A minibinder against an actinomycete oxidoreductase

The target is an oxidoreductase from Actinomycetes, or possibly one domain of it, and the binder is a helical minibinder of 91 residues. All complexes described here are computer models, and every binding outcome is predicted from them rather than measured.

Target sequence: MAGSPPRTTRYVLVRAGGRWWTRGVTVPTLYEWAGGAAALERLFTAFYASVRDDPELRELFRDMDPDHPRHVAAWLGEVFGGPPLYSRQRGGHAHMIGKHLGKAITERQRRRWVELLQDAADDSGLPADPEFRAAFTGYVEWGSRMAVLLSQPGVRPGPPEPMPTWTWASPPWQPPGGAAAE

Starting design: SDDDEGLTVEEMIERIEEMIEELEELIRNAMEDDDTDPLRKNFTLQNFRFVYLLAQVYVQRVKKAPNREAALDLFRKIKAEFLQLKARFVN

Folding the sequences together gives this model.
């Protein structure tokens, strides 16, 4: 076989895009798998068009910068392992935190935001494989819940933190004798 | 539980603010730890930050509670979250 892995490198099967991969071999980042900056810009362009017209969300986003979809695409791209465009251009995590302070976002608004983003993921053609969508959904749920908490009255953001990072879930390994091979 | 039954609302608030202060220190210590694997460090920070923000929301809700019983229910919820966090990540 082409080269044994180093002893310090674990051979772990990682599932991405409906395929099994060995760790340390060509496993794409979520950014690469999603289709890079262009795919994420299409996603957020479609998403914020629907947000602008949504009765539950349009007031929250009434004064949105026309370039907001591009900025959020850069944010998510960096979170998913892409280039550090948001950090270099927008001031990173502190700037994103600042956009949420004092907005008093409700749980109803959070759920609607998540619903519209998932619809936009379908409509803009993001990958539909369960592995990508599980990772995407996990970040979207976690990130939107953090935004709700940050937006509440009296909440301080706390010590400065680096940009969050997000990657594929741990591989769903099954014992050889317990299930049919996939 | 029994210990919590005797707390005033003011004492509940003080206890939650102590949790918030401890969480700030936990966050700073985790950020300064250069020996921890970056993925584990990120996961730990995400959990600390979540409970840190949640405790700040809960202290405001306790301040606005309509009566002591409602305040105590809120206090017990955030206390449980804080203790579970510490059990998983600090010990």
């Amino acid at each position: 076989m082409a080269g044994s892995p180093p002893r310090t490198t674990r051979y772990v099967l990682v599932r991405a895009g409906g395929r099994w991969w060995t760790r340390g071999v060509t496993v794409p980042t979520l950014y690469e798998w999603a289709g890079g900056a262009a795919a994420l810009e299409r996603l957020f362009t479609a998403f914020y068009a629907s947000v602008r017209d949504d009765p539950e969300l349009r007031e929250l986003f009434r004064d949105m910068d026309p370039d907001h979809p591009r900025h959020v695409a850069a944010w998510l791209g960096e979170v998913f392992g892409g280039p550090p465009l948001y950090s270099r251009q927008r001031g990173g995590h502190a700037h994103m935190i600042g956009k949420h302070l004092g907005k008093a976002i409700t749980e109803r608004q959070r759920r609607r935001w998540v619903e519209l983003l998932q619809d936009a993921a379908d409509d803009s053609g993001l990958p539909a494989d369960p592995e990508f969508r599980a990772a995407f959904t996990g970040y979207v749920e976690w990130g939107s819940r953090m935004a709700v908490l940050l937006s509440q009255p009296g909440v301080r953001p706390g010590p400065p933190e680096p940009m969050p990072t997000w990657t594929w879930a741990s591989p769903p390994w099954q014992p050889p004798g317990g299930a049919a091979a996939e | 539980s029994d210990d919590d039954e005797g707390l005033t609302v003011e004492e509940m608030i003080e206890r939650i603010e102590e949790m918030i202060e401890e969480l700030e220190e936990l966050i700073r210590n985790a950020m300064e730890d250069d020996d921890t694997d970056p993925l584990r460090k990120n996961f730990t920070l995400q959990n600390f930050r979540f409970v840190y923000l949640l405790a700040q929301v809960y202290v405001q809700r306790v301040k606005k509670a309509p009566n002591r019983e409602a305040a105590l229910d809120l206090f017990r919820k955030i206390k449980a979250e804080f203790l579970q966090l510490k059990a998983r990540f600090v010990n």

The starting design lies against a target helix and the proline-rich loop that follows it. The binder's third helix covers a largely hydrophobic patch: F50, L53, L54 and V57 share a surface made of target M146, L149, L150 and Q152, while Q46 rests against target W142 and W166. From the same helix, R49 forms a salt bridge with target E161, Y52 lies on target G158, and N42 and Q56 hydrogen-bond to the target backbone at T165 and R156, respectively. The binder's second helix flanks the loop, with E24 paired to target R156, I27 and R28 against target P159, and M31 against target P160 and E161.

Step 1. Q46S+R49I+Y52V+Q56N shortens four side chains on the third helix. The original residues meet target W142 and W166, M146 and E161, G158, and V155 and R156, respectively. The prediction is a large loss in affinity, and the starting design stays. The variant has no reliable modelled position on the target. Shorter side chains may fail to reach their partners, but no single swap can be blamed.

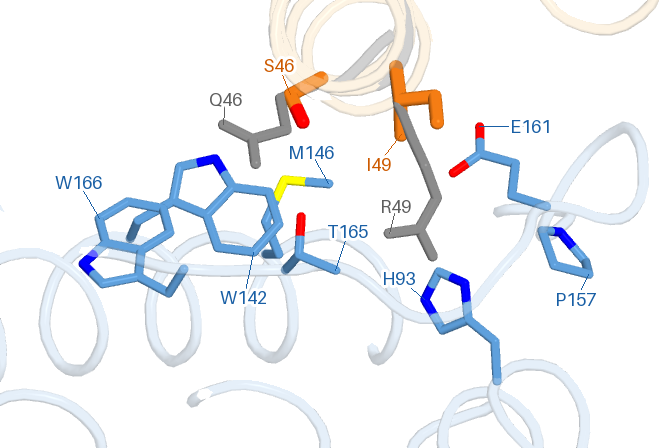
Q46S and R49I laid onto the earlier design's pose, with old side chains in gray, new ones in orange, and target residues including W142, M146, E161 and W166 in blue. In every panel, a dashed line is a polar contact in that particular model; the description keeps to bonds found in a majority of the models.

Step 2. I27F+M31H+Q46V+R49L involves both contacting helices. Binder I27 and M31 line the target loop from P159 to E161, Q46 meets the two target tryptophans, and R49 touches target M146 and E161. The binder carrying these swaps is predicted to fall far short of the starting design, which is kept. No dependable complex emerges, so there are no new contacts to explain the result.

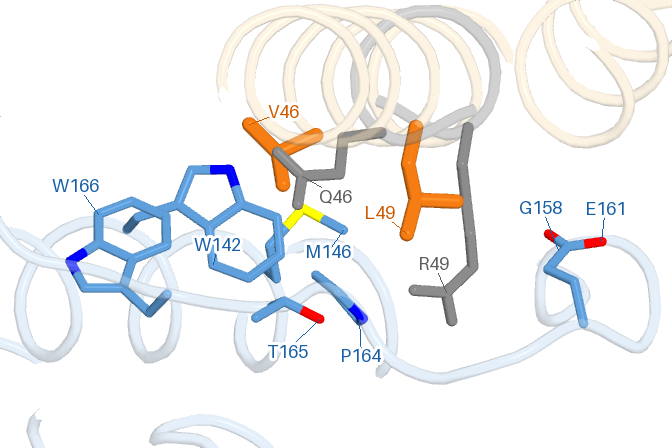
R49L and Q46V, with target residues including W142, M146, E161 and W166.

Step 3. E24Y+M31G+Q56N+V57I alters residues along the target loop. Binder E24 and Q56 both hold target R156, M31 covers target P160 and E161, and V57 touches target L149 and Q152. In predicted binding, the advantage goes to the starting design by a wide margin, and the swaps are dropped. The variant's placement is uncertain. Tyrosine cannot make the salt bridge and glycine tends to destabilize helices, so either could contribute.

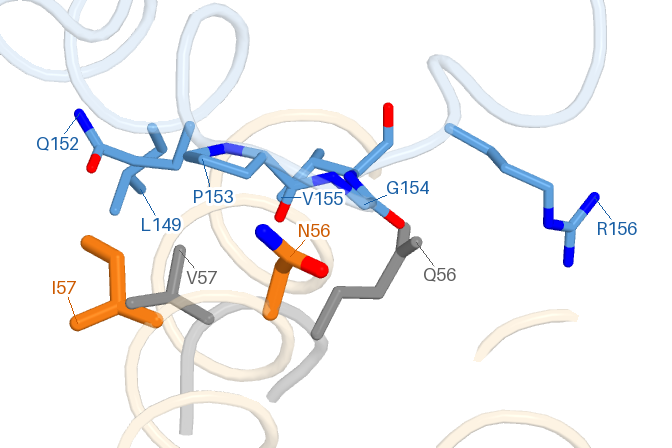
V57I and Q56N laid onto the earlier design's pose, near target L149, Q152, V155 and R156.

Step 4. E24D+R49N+Y52L+Q56R replaces the binder's salt-bridge partners for target R156 and E161, the ring on target G158, and the glutamine bonded to the target backbone. This variant is expected to bind much more weakly than the starting design and is set aside. It settles into no convincing arrangement. Polar contacts depend on distance and direction, and disturbing several together may leave the loop poorly held.

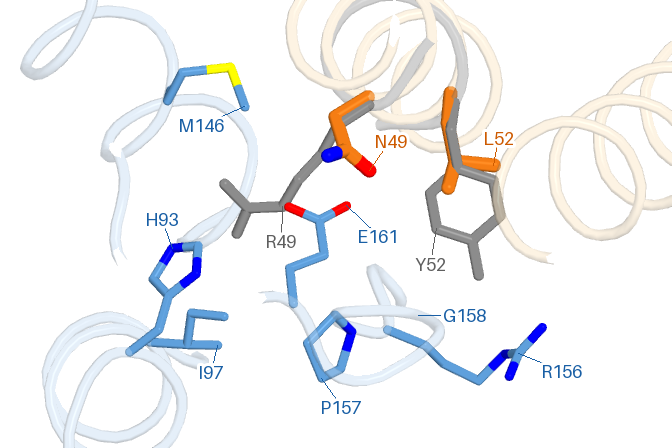
R49N and Y52L laid onto the earlier design's pose, near target M146, P157, G158 and E161.

Step 5. R49E+F50M changes two neighbours that touch target M146. Binder R49 also pairs with target E161, and F50 also covers target L149. The predicted result is a large drop in affinity, so the starting design remains. The model offers no trustworthy new contacts. A glutamate facing target E161 would plausibly be repelled, although removal of the phenylalanine ring may matter too.

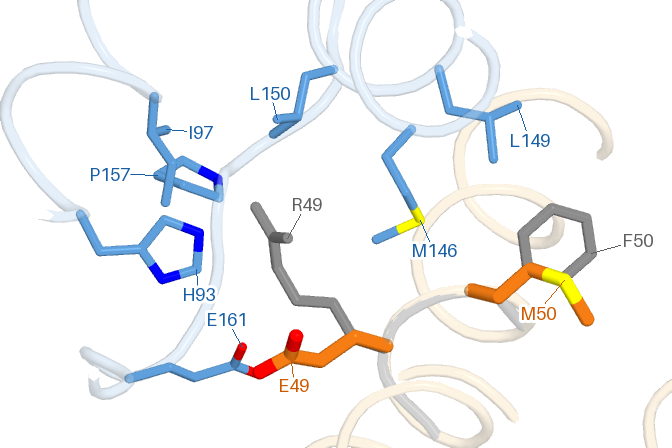
F50M and R49E laid onto the earlier design's pose, near target M146, L149, L150 and E161.

Step 6. F50N+Q60M exchanges the ring on target M146 and L149, along with a glutamine that only grazes target P153. With these swaps the binder is predicted to underperform the starting design, and neither is kept. N50 merely brushes the former partners of F50, and M60 is as peripheral as Q60. Binder E24 gains contact with target P159, but L54 and V57 lose target L149, and N42 loses its bond to the target backbone. A small polar residue at 50 probably seats the third helix less well on the hydrophobic patch.

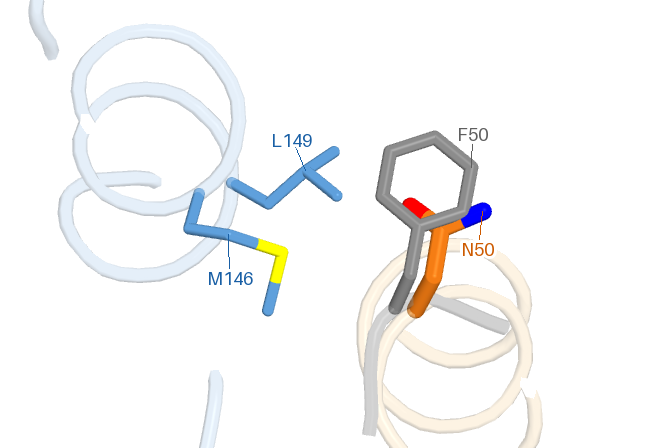
F50N beside target M146 and L149.

Step 7. R49S+Y52F replaces the arginine that lies on target M146 and pairs with E161, and removes the hydroxyl from the ring on target G158. Against the starting design, the predicted advantage goes to the variant, which becomes the best design so far. S49 hydrogen-bonds to target E161, and F52 covers target P157 as well as G158. Binder E24 gains contact with target P159, and I27 with target E161. A compact serine may let the loop settle closer while still giving its glutamate a partner, though the effects of the two swaps cannot be separated.

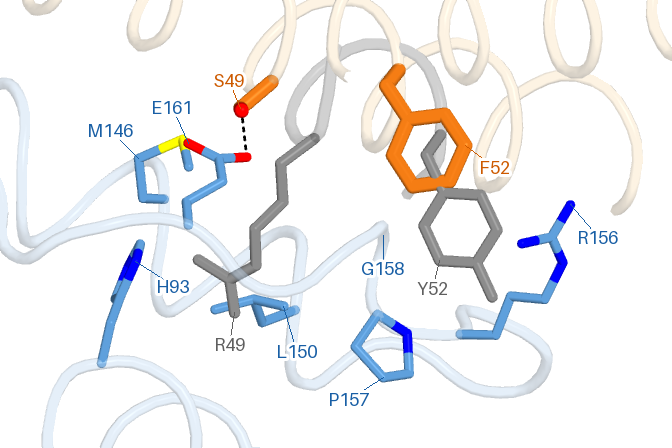
R49S and Y52F, with target residues including M146, P157, G158 and E161.

Step 8. I20N+M31Q+F43L+F50Q mixes peripheral and central positions. In the starting complex, binder I20 grazes target R156, M31 meets target P160 and E161, F43 has no steady partner, and F50 covers target M146 and L149. Binding is expected to be much weaker than for the best design so far, and the variant is discarded. It cannot be placed with confidence. As in step 6, a polar amide at 50 may suit the hydrophobic patch poorly, but the other swaps could share the blame.

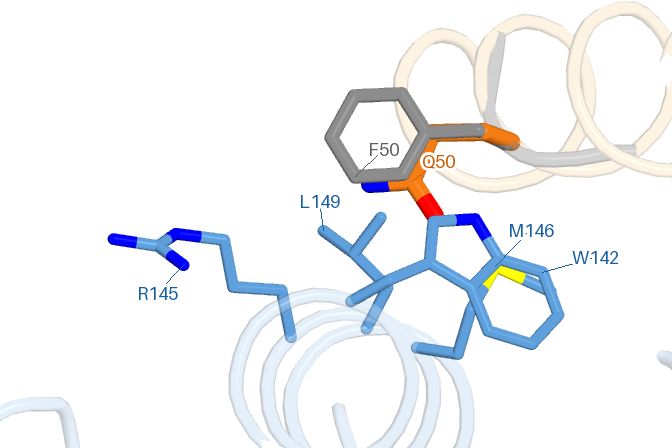
F50Q laid onto the earlier design's pose, near target W142, R145, M146 and L149.

Step 9. L39E+Q46M changes a leucine that lightly touches target R10, T165 and T167, and the glutamine against target W142 and W166. The prediction is a gain in affinity, and both swaps are carried forward. M46 rests on the same tryptophans, while E39 only skims target T167. Methionine's flexible, nonpolar side chain suits aromatic surfaces and is a plausible source of the gain, although a contribution from E39 cannot be excluded.

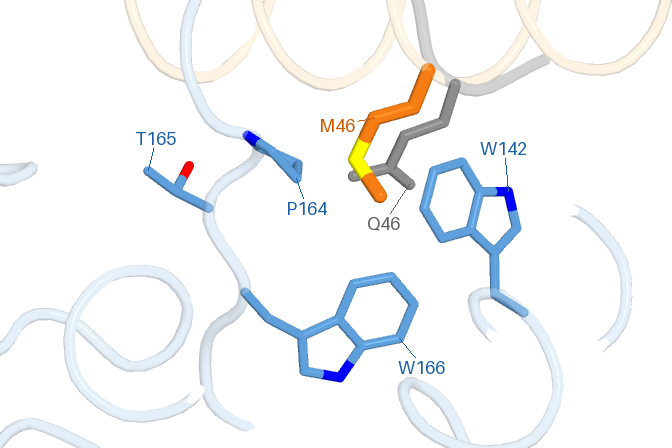
Q46M beside target W142, P164, T165 and W166.

Step 10. A30M+M31S+E32A+Q84A includes just one residue in steady contact, binder M31, which lies along target P160, E161 and P162. The binder carrying this set is predicted to outperform the best design so far and takes its place. S31 hydrogen-bonds to the backbone of target P160. The other new residues make no lasting contact, and binder Q60 loses a contact it had acquired with target G154. The new bond may help fix the loop, but indirect effects of the accompanying swaps remain possible.

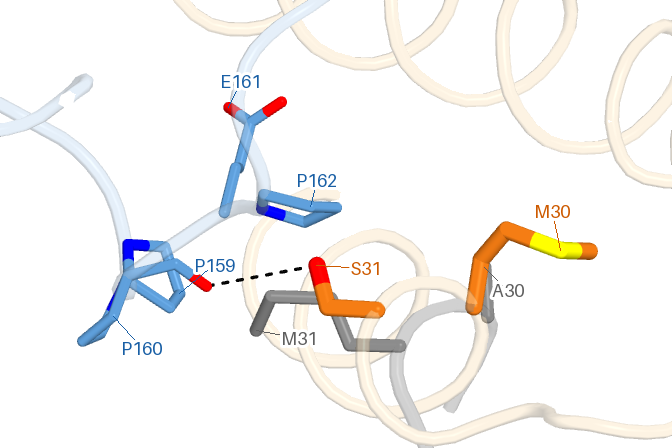
M31S and A30M, with target P159, P160, E161 and P162.

Step 11. M46W+F52L enlarges the residue on target W142 and W166 and replaces the ring on target P157 and G158. The comparison of predicted binding favors the best design so far, which stays. W46 reaches target Y139, W142, G143, M146 and P164 but no longer rests on W166, while L52 only grazes target G158 and P159. The broader footprint at 46 apparently either fits less well or fails to make up for the thinner contact at 52.

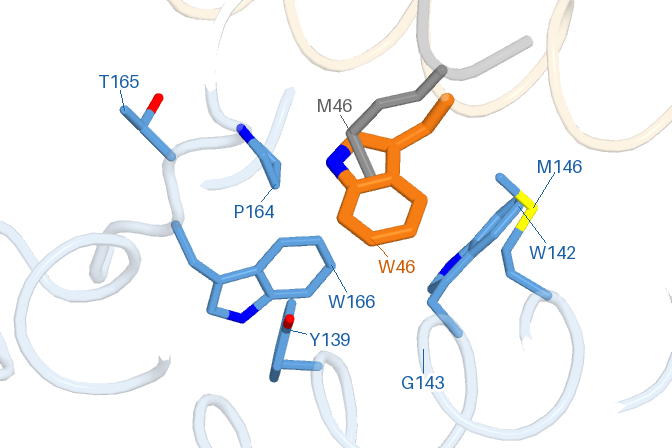
M46W among target residues including Y139, W142, M146, P164 and W166.

Step 12. F52I+Q56F changes that same ring, together with the glutamine that touches target V155 and bonds to the backbone of target R156. The variant is expected to bind far more weakly than the best design so far and is not retained. Its modelled position is unreliable. Phenylalanine's side chain cannot supply the hydrogen bond, and isoleucine has no flat face to lay against a glycine, so the hold on this stretch of loop probably suffers.

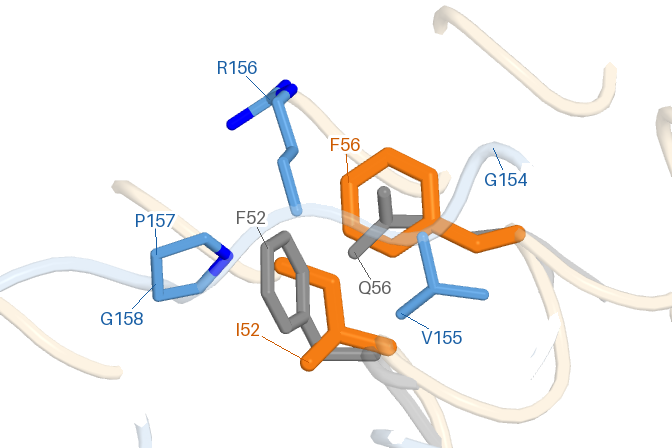
Q56F and F52I laid onto the earlier design's pose, along target G154 to G158.

Step 13. R15K+F43I+E69D+K77R combines three charge-preserving swaps at positions without steady target contact and a change to binder F43, which by now rests on target W166. The prediction is no real difference in affinity, and the best design so far is unchanged. None of the new residues touches the target steadily. The contact made by F43 therefore seems dispensable, perhaps because binder M46 also covers that tryptophan.

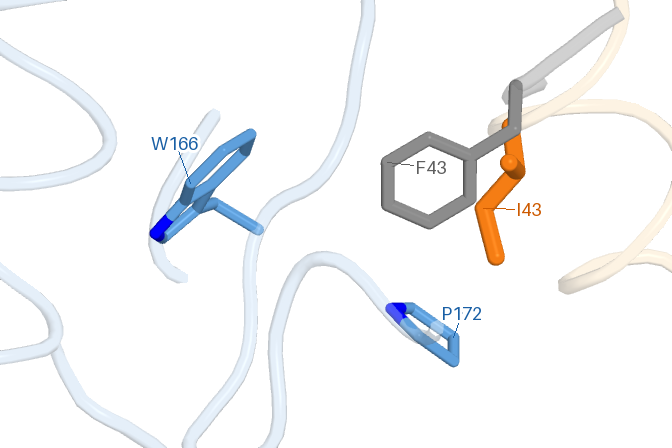
F43I, with target W166 and P172.

Step 14. E5A+S31M+M46Q+S49R restores three starting residues and changes binder E5, which has no steady contact. Before the swaps, S31 bonds to the backbone of target P160, M46 meets the target tryptophans, and S49 bonds to target E161. This binder is predicted to trail the best design so far by a wide margin and is dropped. M31 touches target P160 and E161, and Q46 still meets both tryptophans. R49 lies against target M146 and E161 without its original salt bridge, and binder L45 loses contact with target P162. The result suggests that the two serines and the methionine matter as a group, without showing which matters most.

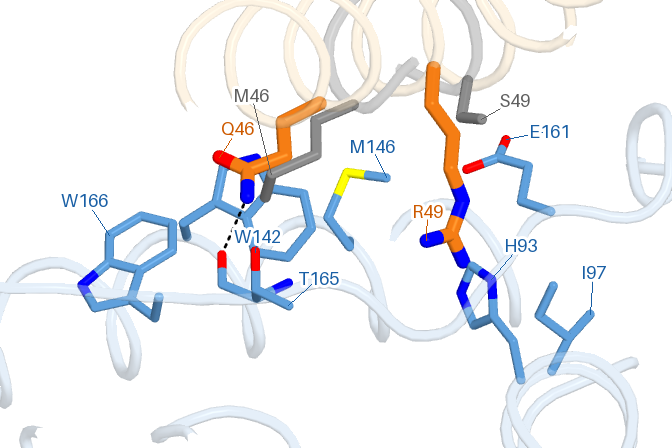
S49R and M46Q, with target residues including W142, M146, E161 and W166.

Step 15. L45F+V57E alters the leucine on target P162 and the valine on target L149 and Q152. In predicted binding, the best design so far holds a large advantage and is kept. F45 touches target E161 and P162, while E57 retains target L149 but loses Q152. These modest shifts do not by themselves explain so large a loss. A charge against a leucine is probably costly, and the larger ring may crowd the loop.

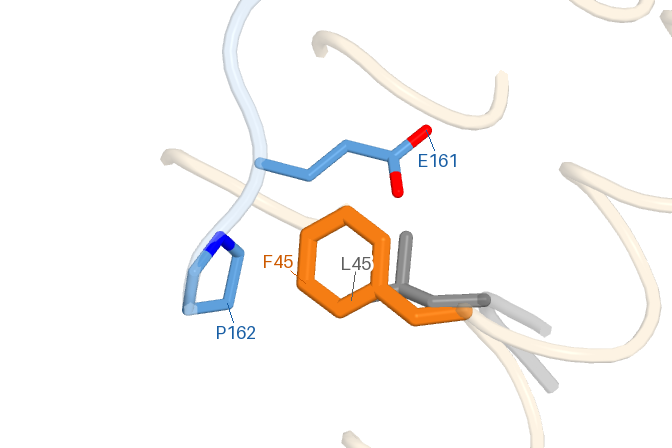
L45F beside target E161 and P162.

The best design overall is the one reached in step 10, which combines R49S+Y52F, L39E+Q46M and A30M+M31S+E32A+Q84A. It is predicted to bind far better than the starting design, and its interface is modelled with confidence.

Final design: SDDDEGLTVEEMIERIEEMIEELEELIRNMSADDDTDPERKNFTLMNFSFVFLLAQVYVQRVKKAPNREAALDLFRKIKAEFLALKARFVN

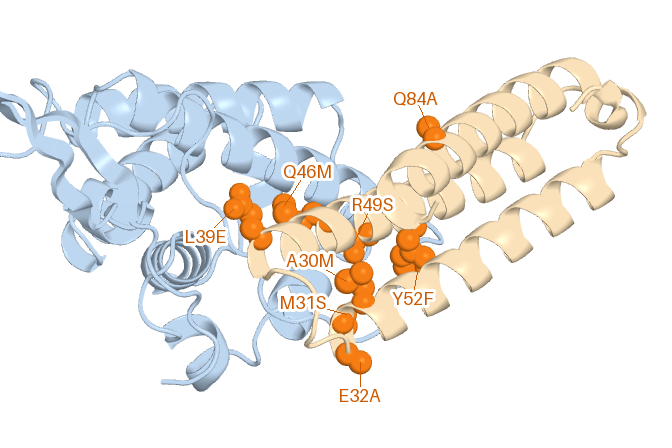
The whole final complex, with the target in pale blue, the binder in pale orange, and side chains that differ from the start as orange spheres.

Against this target, the predictions favor nonpolar cover for the helix and the tryptophan pair. Binder F50, L53, L54 and V57 carry the interface around target M146, L149 and L150, and a flexible methionine at 46 suits target W142 and W166. Along the loop, they favor an aromatic ring at binder 52 over target P157 and G158, and small hydrogen-bonding side chains at 31 and 49 for the target's P160 backbone and E161. Binder E24, N42 and Q56 keep their polar links to target R156 and T165, while I27, R28 and L45 rest on the loop's prolines. The ring at binder 43 appears optional.

The predictions disfavor designs with polar or charged residues at binder 50 or 57, aliphatic residues at 52, a negative charge at 49, or a replacement for Q56. Larger rings at 45 and 46 touch more of the target, yet the variants carrying them are predicted to bind less well. Because every swap was made alongside others, these preferences are best supported in combination: a continuous hydrophobic face for the target helix, and a flat ring and short polar side chains for the loop.